# Tuning a minibinder against the bacterial cysteine protease YraA

Target, YraA: MGAKRVLMLVGDFVEDYEAIFPYQATLMAGHSIDSASPGKKAGSTVATAIHDFEGHQTYTEKRGHQFPVTIDWEKVDAANYDALVIPGGRSPEHLQLNDRVIELVQQFFAANKPVASTCHGGLILAVADVVKGRKCQSYPSVRPELQRACGIWDEPTPGLDGVTVDGNLVTAAAWPGNPAWMREFLRMLKDEC

Starting binder, 63 residues: SSQAEFIAVLLNPDASDEEVAAQVRRGPNPPGLGDFDDPAHMAELIRMLREIARFIREELLPR

Here is the predicted structure of the unmutated complex.
Amino acid sequence: MGAKRVLMLVGDFVEDYEAIFPYQATLMAGHSIDSASPGKKAGSTVATAIHDFEGHQTYTEKRGHQFPVTIDWEKVDAANYDALVIPGGRSPEHLQLNDRVIELVQQFFAANKPVASTCHGGLILAVADVVKGRKCQSYPSVRPELQRACGIWDEPTPGLDGVTVDGNLVTAAAWPGNPAWMREFLRMLKDEC
Amino acid sequence: SSQAEFIAVLLNPDASDEEVAAQVRRGPNPPGLGDFDDPAHMAELIRMLREIARFIREELLPR
């Protein structure tokens, strides 16, 4: 009983590394993973965006790739999954507005299931009101939203390459943290033996 | 299957960067991510994938 069932929430212009990398890492570890997006059916795609950190006040943005949606949104049920992944980019700007997305995130937290969030995924966590008293990080510009939701800010490294673990919650700041982020998430999934 | 091949190549420490890139472009499902017209972008993805593959081999998989 080692294989877990992972759900990943994606939307248009999700960060390219932050979708591709956890998807592939989860498969490499022997788990299954579905990607879902509001209003989309299995076999469709979302567009990704590539965001690079080039020494400006924020990141650049260019078009990435088409990323697969593998389950019909209408069929998503938190009870069928063991863990949740929330990549960042621009996708959370839209996803945070969707009541079903918010309810879904709340269901994973209520069940104490592992949740991995990176970058702007923190916007969704803040709206879902699931970070009260929780140590977390995100892309730095999300700090006000997380702190207003009573999260305990864990300052990212200057290279944005760290990770924060608090109970079931694994958070990172941006794609440079992808290895640390998935290392802790995959370790958490394994610890059920 | 194509997913089994994908996993096998990514976990193989002797796989070349070209072999890993080919699997990334093919993708496990649906047909792959295709157009990686920025070599630096692919190289960084491969670096991260090799790092997590090492962790999986050394810490998570049975010996």
């Amino acid at each position: 009983m080692g294989a877990k069932r992972v759900l990943m929430l994606v939307g248009d212009f999700v960060e390219d590394y932050e979708a591709i990398f956890p998807y592939q890492a989860t498969l490499m570890a022997g788990h299954s993973i579905d990607s879902a997006s509001p209003g989309k059916k299995a076999g469709s795609t979302v567009a990704t965006a590539i965001h690079d950190f080039e020494g400006h006040q924020t990141y650049t943005e260019k078009r990435g790739h088409q990323f697969p949606v593998t389950i019909d949104w209408e069929k998503v049920d938190a009870a069928n999954y063991d863990a949740l992944v929330i990549p960042g980019g621009r996708s959370p700007e839209h996803l945070q507005l969707n009541d079903r997305v918010i309810e879904l995130v709340q269901q994973f937290f209520a069940a104490n299931k592992p949740v991995a969030s990176t970058c702007h995924g923190g916007l969704i966590l803040a709206v879902a009101d699931v970070v009260k008293g929780r140590k977390c990080q995100s892309y730095p510009s999300v700090r006000p939203e997380l702190q207003r939701a009573c999260g305990i800010w864990d300052e990212p490294t200057p290279g944005l390459d760290g990770v924060t673990v608090d109970g079931n919650l694994v958070t990172a700041a941006a794609w440079p943290g992808n290895p640390a982020w998935m290392r802790e998430f995959l370790r958490m999934l394994k610890d059920e033996c | 299957s194509s997913q089994a091949e994908f996993i096998a190549v990514l976990l193989n420490p002797d796989a070349s960067d070209e072999e890993v890139a080919a699997q990334v472009r093919r993708g496990p499902n649906p047909p792959g991510l295709g157009d990686f017209d920025d070599p630096a972008h692919m190289a960084e993805l491969i670096r991260m994938l090799r790092e997590i593959a090492r962790f999986i081999r050394e810490e998570l998989l049975p010996r």

The site on YraA was largely helical. One stretch supplied Y17, I20, F21, Q24, A25, L27, M28 and A29, and another ran from W175 to K190. Strands carrying I50, D52, K62, H65 and F67 formed one edge.

The binder laid its third helix across this surface, making contact through H41, E44, L45, M48, L49, I52, F55, I56 and L60. Its first helix covered target Q24, L27 and M28, while the loop bearing L33 to D38 reached the strands. All structures and binding outcomes here were computed, and none was measured.

## F6R, N29E, L45Q and I56L

The first variant, with F6R, N29E, L45Q and I56L, was predicted to bind more loosely than the starting design. Binder R6 gave up the phenylalanine's contact with target Q24. Q45 kept target Y17 but lost I20 and F21, and L56 kept M28 and A29 but lost L186. Binder E29 remained peripheral. Thinner hydrophobic packing was a plausible cause, though no single replacement could be blamed.

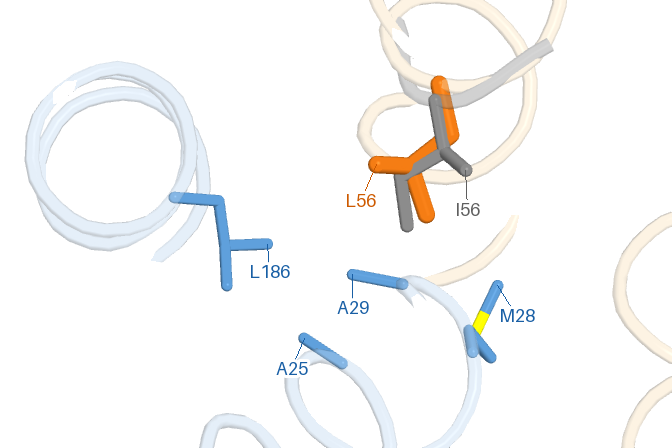
Binder I56L near target A25, M28, A29 and L186, with the old side chain gray, the new one orange and target residues blue. Dashes in these pictures mark polar contacts in a single prediction; the text goes by what most predictions agree on, which may be fewer bonds.

## N29V and F36I

With N29V and F36I introduced, predicted affinity held steady. Binder position 29 went from grazing target Y23 to grazing Q24, and I36 lay against target H65 as the phenylalanine had. The aromatic ring at 36 seemed dispensable. The starting design was retained.

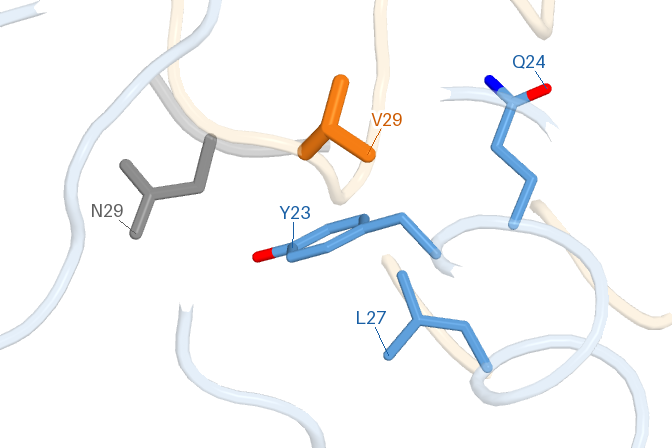
Binder N29V near target Y23, Q24 and L27.

## P30T and A53I

P30T with A53I gave a large loss in predicted affinity. Binder position 30 moved from target P68 to Q24. The bulkier I53 pressed on target M28, which alanine had only skimmed, and binder L11 lost its contact there. A new salt bridge from binder E51 to target R183 did not compensate. Losing proline may have loosened the loop, or isoleucine may have crowded M28.

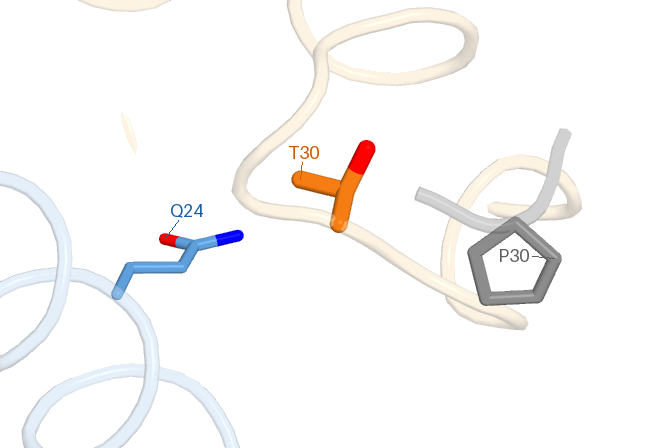
Binder P30T near target Q24, with the old binder laid onto the new pose.

## L45F and I56R

The L45F and I56R variant was expected to bind far more weakly, and it could not be placed reliably on the target. Binder L45 had fitted against target Y17, I20 and F21, and I56 against M28, A29 and L186. A rigid ring might not have fitted the first patch, and burying a charge in the second would probably have been costly.

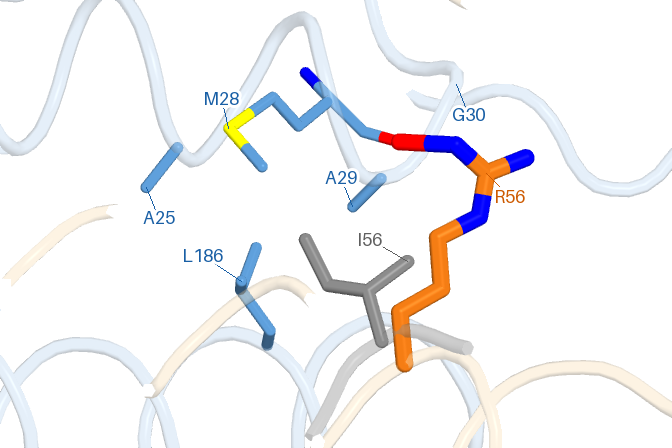
Binder I56R near target A25, M28, A29 and L186.

## L33M, A40I, E44L and L60W

After L33M, A40I, E44L and L60W, modelled affinity fell. Binder M33 retained target I20 and H65 but let go of F67. I40 made no lasting contact, and L44 sat on target Y17 and W175 much as glutamate had. W60 spread onto target A29 and H31, but the backbone hydrogen bond to K190 disappeared. Adding hydrophobic bulk was not enough here.

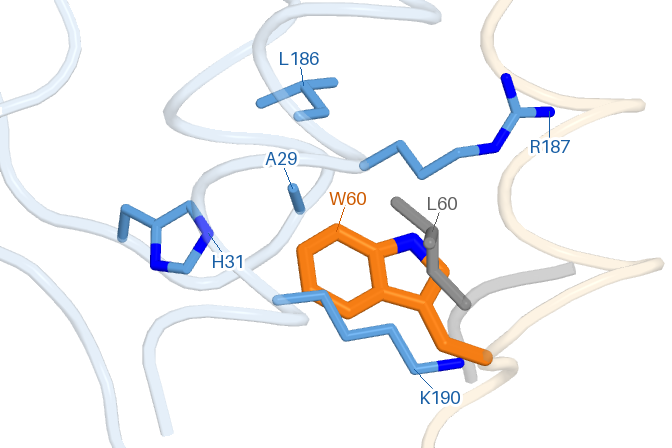
Binder L60W near target A29, H31, L186 and K190.

## L10M and M48Q

L10M with M48Q brought a gain in predicted affinity, and this variant became the best design so far. Binder M10 covered target M28, as leucine had. Q48 lost the methionine's contact with target Y17 but stayed against F21, N178 and P179, and it formed hydrogen bonds to N178 and the backbone of W175. An amide can suit such a spot, where polar groups border a hydrophobic surface.

Elsewhere, binder Q3 found the backbone of target L27 and H31, and F6 reached L27, while binder H41 stopped hydrogen bonding to Y17. Because the replacements came together, neither could take sole credit.

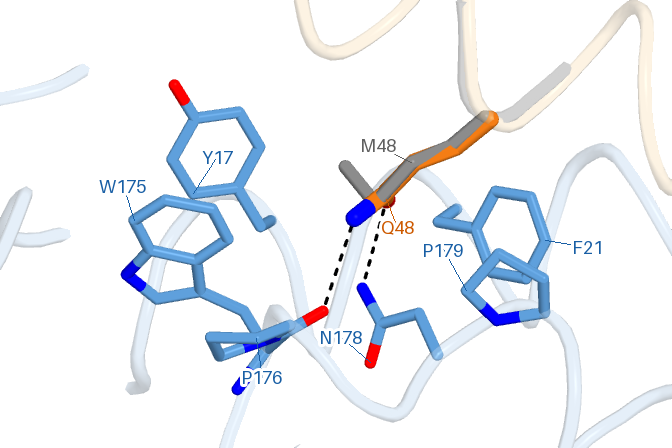
Binder M48Q near target F21, W175, N178 and P179.

## L11Y, L33I, A53P and F55A

Built on that new design, the variant with L11Y, L33I, A53P and F55A was predicted to bind far more loosely and had no dependable pose. Binder L11 had covered target M28, L33 had met I20, H65 and F67, and F55 had lain along R183 and R187. Alanine could hardly span those arginines, and proline at 53 probably disrupted the main binding helix.

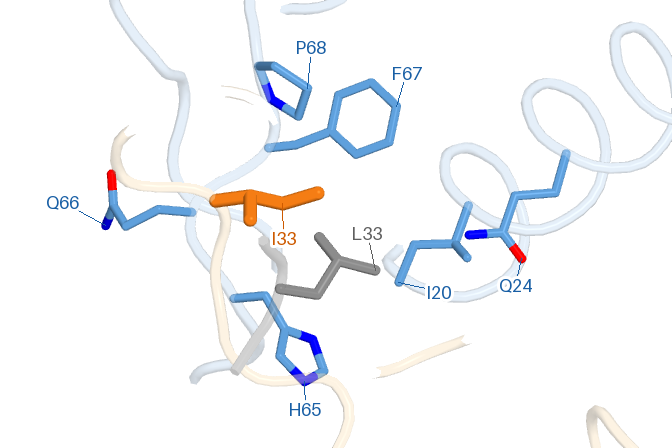
Binder L33I near target I20, H65 and F67, with the variant laid onto the earlier design's pose.

## F6A, P30F, Q48L and L49H

With F6A, P30F, Q48L and L49H introduced, computed affinity dropped sharply. Binder A6 no longer held target Q24, L27 or M28, and F30 settled on Q24. L48 still lay against target F21, W175 and P179 but could not make the glutamine's hydrogen bonds. H49 hydrogen bonded to target Q24 but left M28. Reduced cover over M28 may have contributed to the loss.

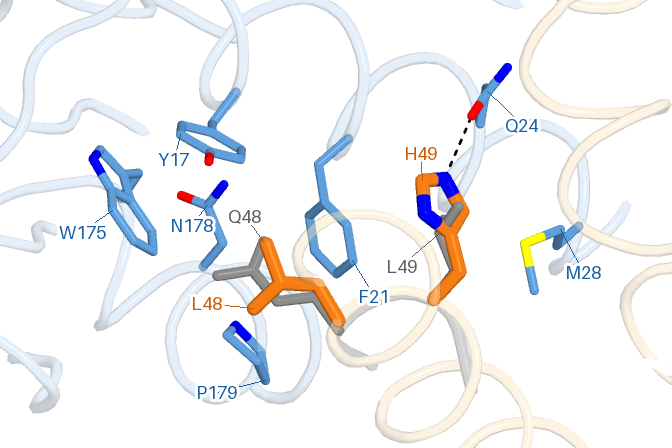
Binder Q48L and L49H near target F21, Q24, M28, W175 and N178.

## F6L, L11I, P30V and L49K

F6L, L11I, P30V and L49K produced a large loss in predicted affinity. Binder I11 stayed on target M28 and V30 rested on P68, but L6 made no stable contact. K49 hydrogen bonded to target Q24 and remained on M28, yet both it and binder L45 came away from F21. The hydrogen bond was apparently a poor exchange for the packing surrendered.

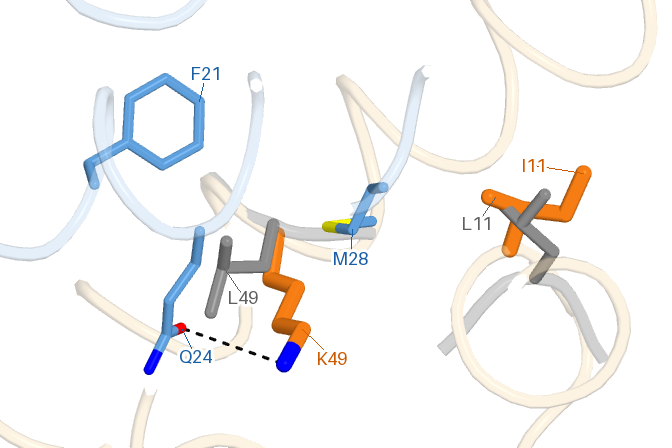
Binder L49K and L11I near target F21, Q24 and M28.

## Q3Y, V24D, L49V and I52W

The variant combining Q3Y, V24D, L49V and I52W was expected to bind much more weakly, with no convincing placement. Binder I52 had been enclosed by target F21, A25, M28, M182, R183 and L186, a pocket probably too tight for tryptophan. Valine also shortened the neighbouring side chain at 49. Binder Q3 and V24 had both made hydrogen bonds to the target, so several causes were possible.

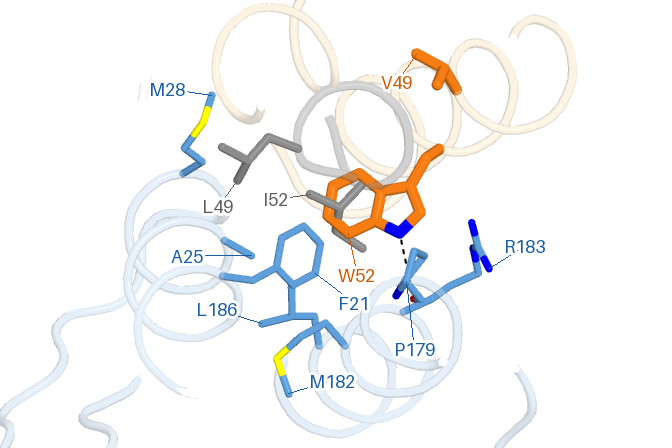
Binder I52W and L49V near target F21, A25, M28, M182 and L186.

## L11V, L33V, E44H and I56V

With L11V, L33V, E44H and I56V in place, predicted affinity declined. Binder V11 still touched target M28, but V33 lost I20 and F67 and merely brushed H65 and Q66. H44 kept target Y17 without W175, and V56 fell short of L186. The shorter side chains seemed to underfill the site, and the salt bridge gained between binder E51 and target R183 again failed to compensate.

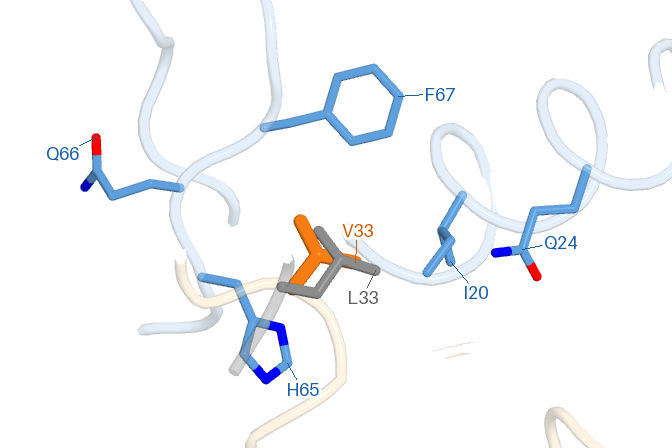
Binder L33V near target I20, H65, Q66 and F67.

## L11I, L45M, A53L and F55A

L11I, L45M, A53L and F55A led to a large predicted loss of affinity and left the binding pose uncertain. The replacements at binder 11 and 45 were chemically mild. Leucine at 53, however, added bulk beside target M28, and alanine at 55 removed the ring that had covered R183 and R187. Both echoed earlier losses, though neither was tested alone.

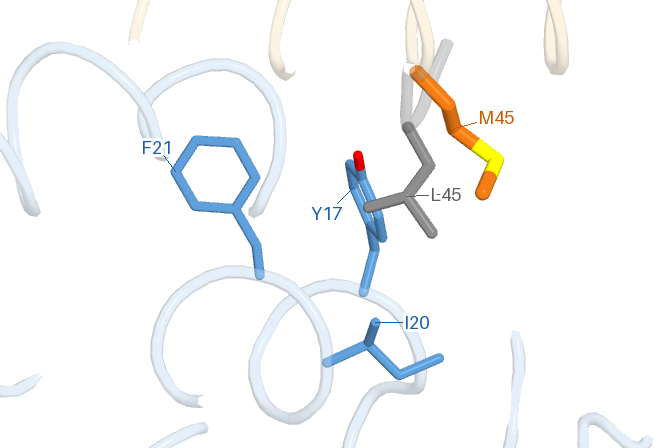
Binder L45M near target Y17, I20 and F21.

## F6Y and L11V

The F6Y and L11V variant was predicted to bind more loosely than the best design so far. Binder Y6 kept target Q24 and M28 and added a hydrogen bond to Q24, but it lost L27. V11 remained on M28. These modest contact changes did not clearly explain the result.

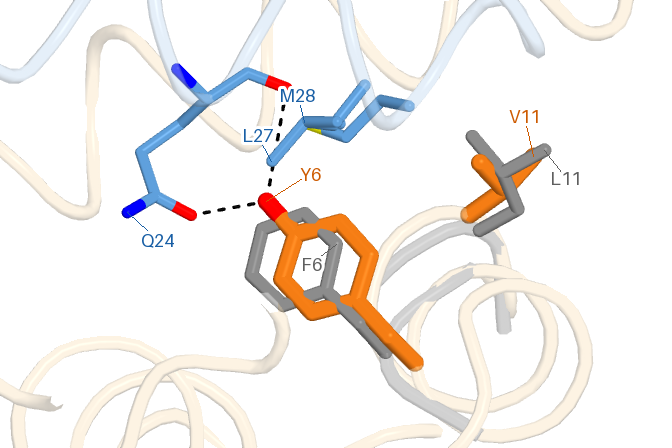
Binder F6Y and L11V near target Q24, L27 and M28.

## L11K and E59M

With L11K and E59M introduced, modelled affinity fell steeply. Binder K11 hydrogen bonded to the backbone of target M28 instead of packing against that residue. Binder I7 also left M28, and Q3 lost its hydrogen bonds to target L27 and H31. Since M59 only skimmed target R187 and K190, the lysine on a hydrophobic patch was the likelier cause.

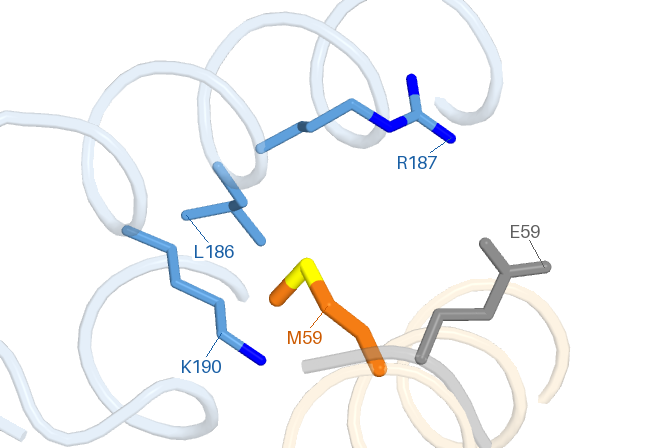
Binder E59M near target L186, R187 and K190.

## S16T and Q48M

S16T with Q48M left predicted affinity about level, and the best design so far was kept. Binder position 16 stayed clear of the target. Restoring M48 gave up the hydrogen bonds to target W175 and N178 but recovered packing on Y17, and binder H41 hydrogen bonded to Y17 again. Methionine and glutamine thus looked comparable at 48, which suggested that L10M had contributed to the earlier gain.

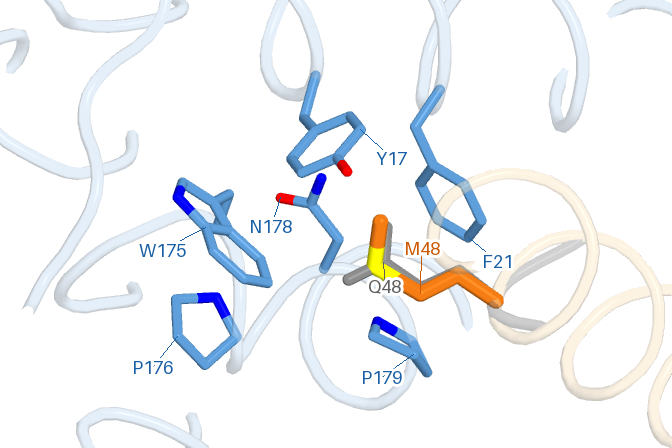
Binder Q48M near target Y17, F21, W175, N178 and P179.

## F6L and L11V

F6L with L11V gave a large loss in computed affinity. Binder L6 retained target M28 but not Q24 or L27, while both V11 and I52 lost hold of M28. This sequence differed from the F6Y and L11V variant only at position 6. Its steeper loss suggested that a broad aromatic ring served better there than leucine.

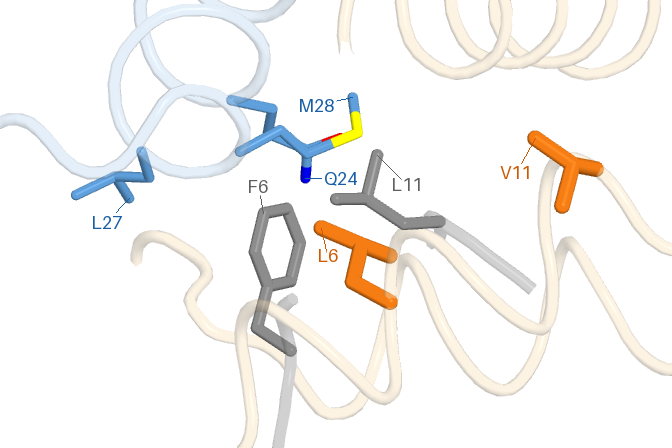
Binder F6L and L11V near target Q24, L27 and M28.

## P31R, L45K, I52E and L60E

The variant carrying P31R, L45K, I52E and L60E was predicted to bind far more weakly, and no trustworthy pose emerged. Binder P31 had been marginal, but L45 had covered target Y17, I20 and F21, I52 had filled the central pocket, and L60 had rested on L186 and K190. Charged groups in these places would probably have shed water with little in return.

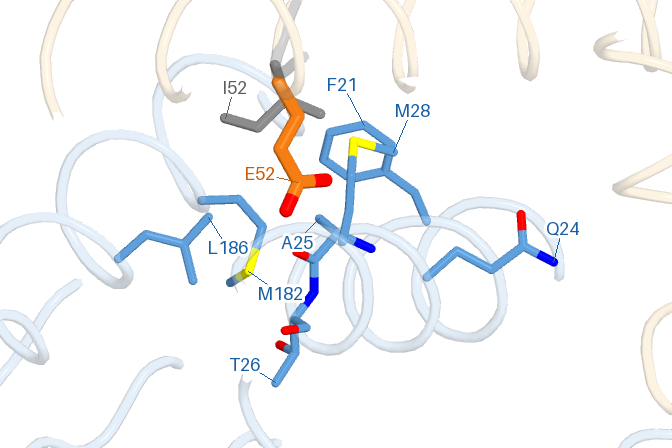
Binder I52E near target F21, A25, M28, M182 and L186, with the variant laid onto the earlier design's pose.

## F6W, Q23A, E44R and L49F

With F6W, Q23A, E44R and L49F introduced, predicted affinity rose, and the replacements were carried forward. Binder W6 preserved the contacts with target Q24, L27 and M28 using a larger ring. F49 kept target F21 and M28 and extended to I20 and Q24.

Binder R44 still lay on target Y17 and W175, but it also hydrogen bonded to Y17 and formed a salt bridge with D52, an acid that glutamate could not have paired with. A23 gave up only a glancing contact, and binder Q3 lost its hydrogen bonds to target L27 and H31. Fuller packing and a complementary charge plausibly both helped, though their shares were not separated.

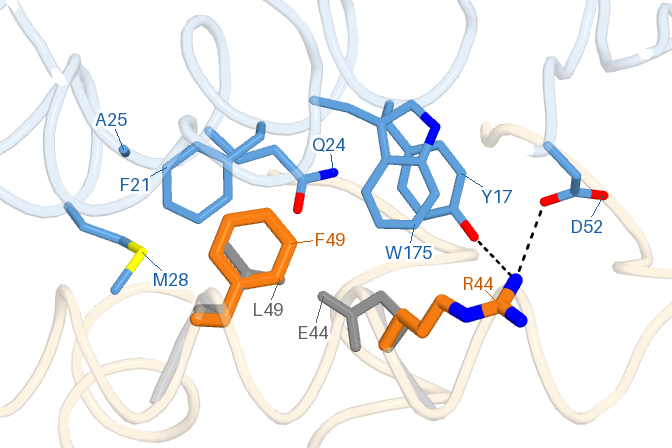
Binder L49F and E44R near target Y17, F21, Q24, M28, D52 and W175.

## The final design

That last variant was the best overall. It differed from the start by F6W, L10M, Q23A, E44R, M48Q and L49F, and was predicted to bind far more tightly, with a confidently modelled interface.

Final binder: SSQAEWIAVMLNPDASDEEVAAAVRRGPNPPGLGDFDDPAHMARLIRQFREIARFIREELLPR

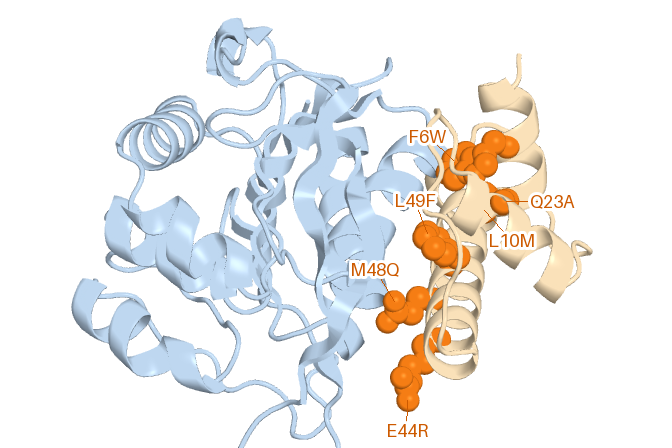
The whole final complex, with the target pale blue, the binder pale orange and side chains that differ from the start shown as orange spheres.

## What YraA wants from a binder

The predictions favored a well-fitted hydrophobic face on the binder's third helix. Isoleucine at 52 filled the pocket between target F21, A25, M28, M182 and L186. It was flanked by leucine at 45 over target Y17 and I20, phenylalanine at 49 over F21 and M28, and isoleucine at 56 reaching L186. Binder F55 and L60 covered the nonpolar stems of target R183, R187 and K190.

Around target M28, the predictions favored a large aromatic at binder position 6, methionine at 10 and leucine at 11. In the loop, binder L33 bridged target I20 and H65. Polar side chains suited the rim where they had partners: binder R44 with target D52, D38 with K62, and H41 with D16 and Y17. Position 48 accepted glutamine or methionine.

The predictions went against variants with charges at binder 11, 45, 49, 52 or 56, smaller side chains at 6, 33, 55 or 56, extra bulk at 52 or 53, or proline within the binding helix. Most of these changes were tested in combination, so the overall pattern was firmer than any single assignment. New hydrogen bonds and salt bridges did not generally make up for lost hydrophobic packing.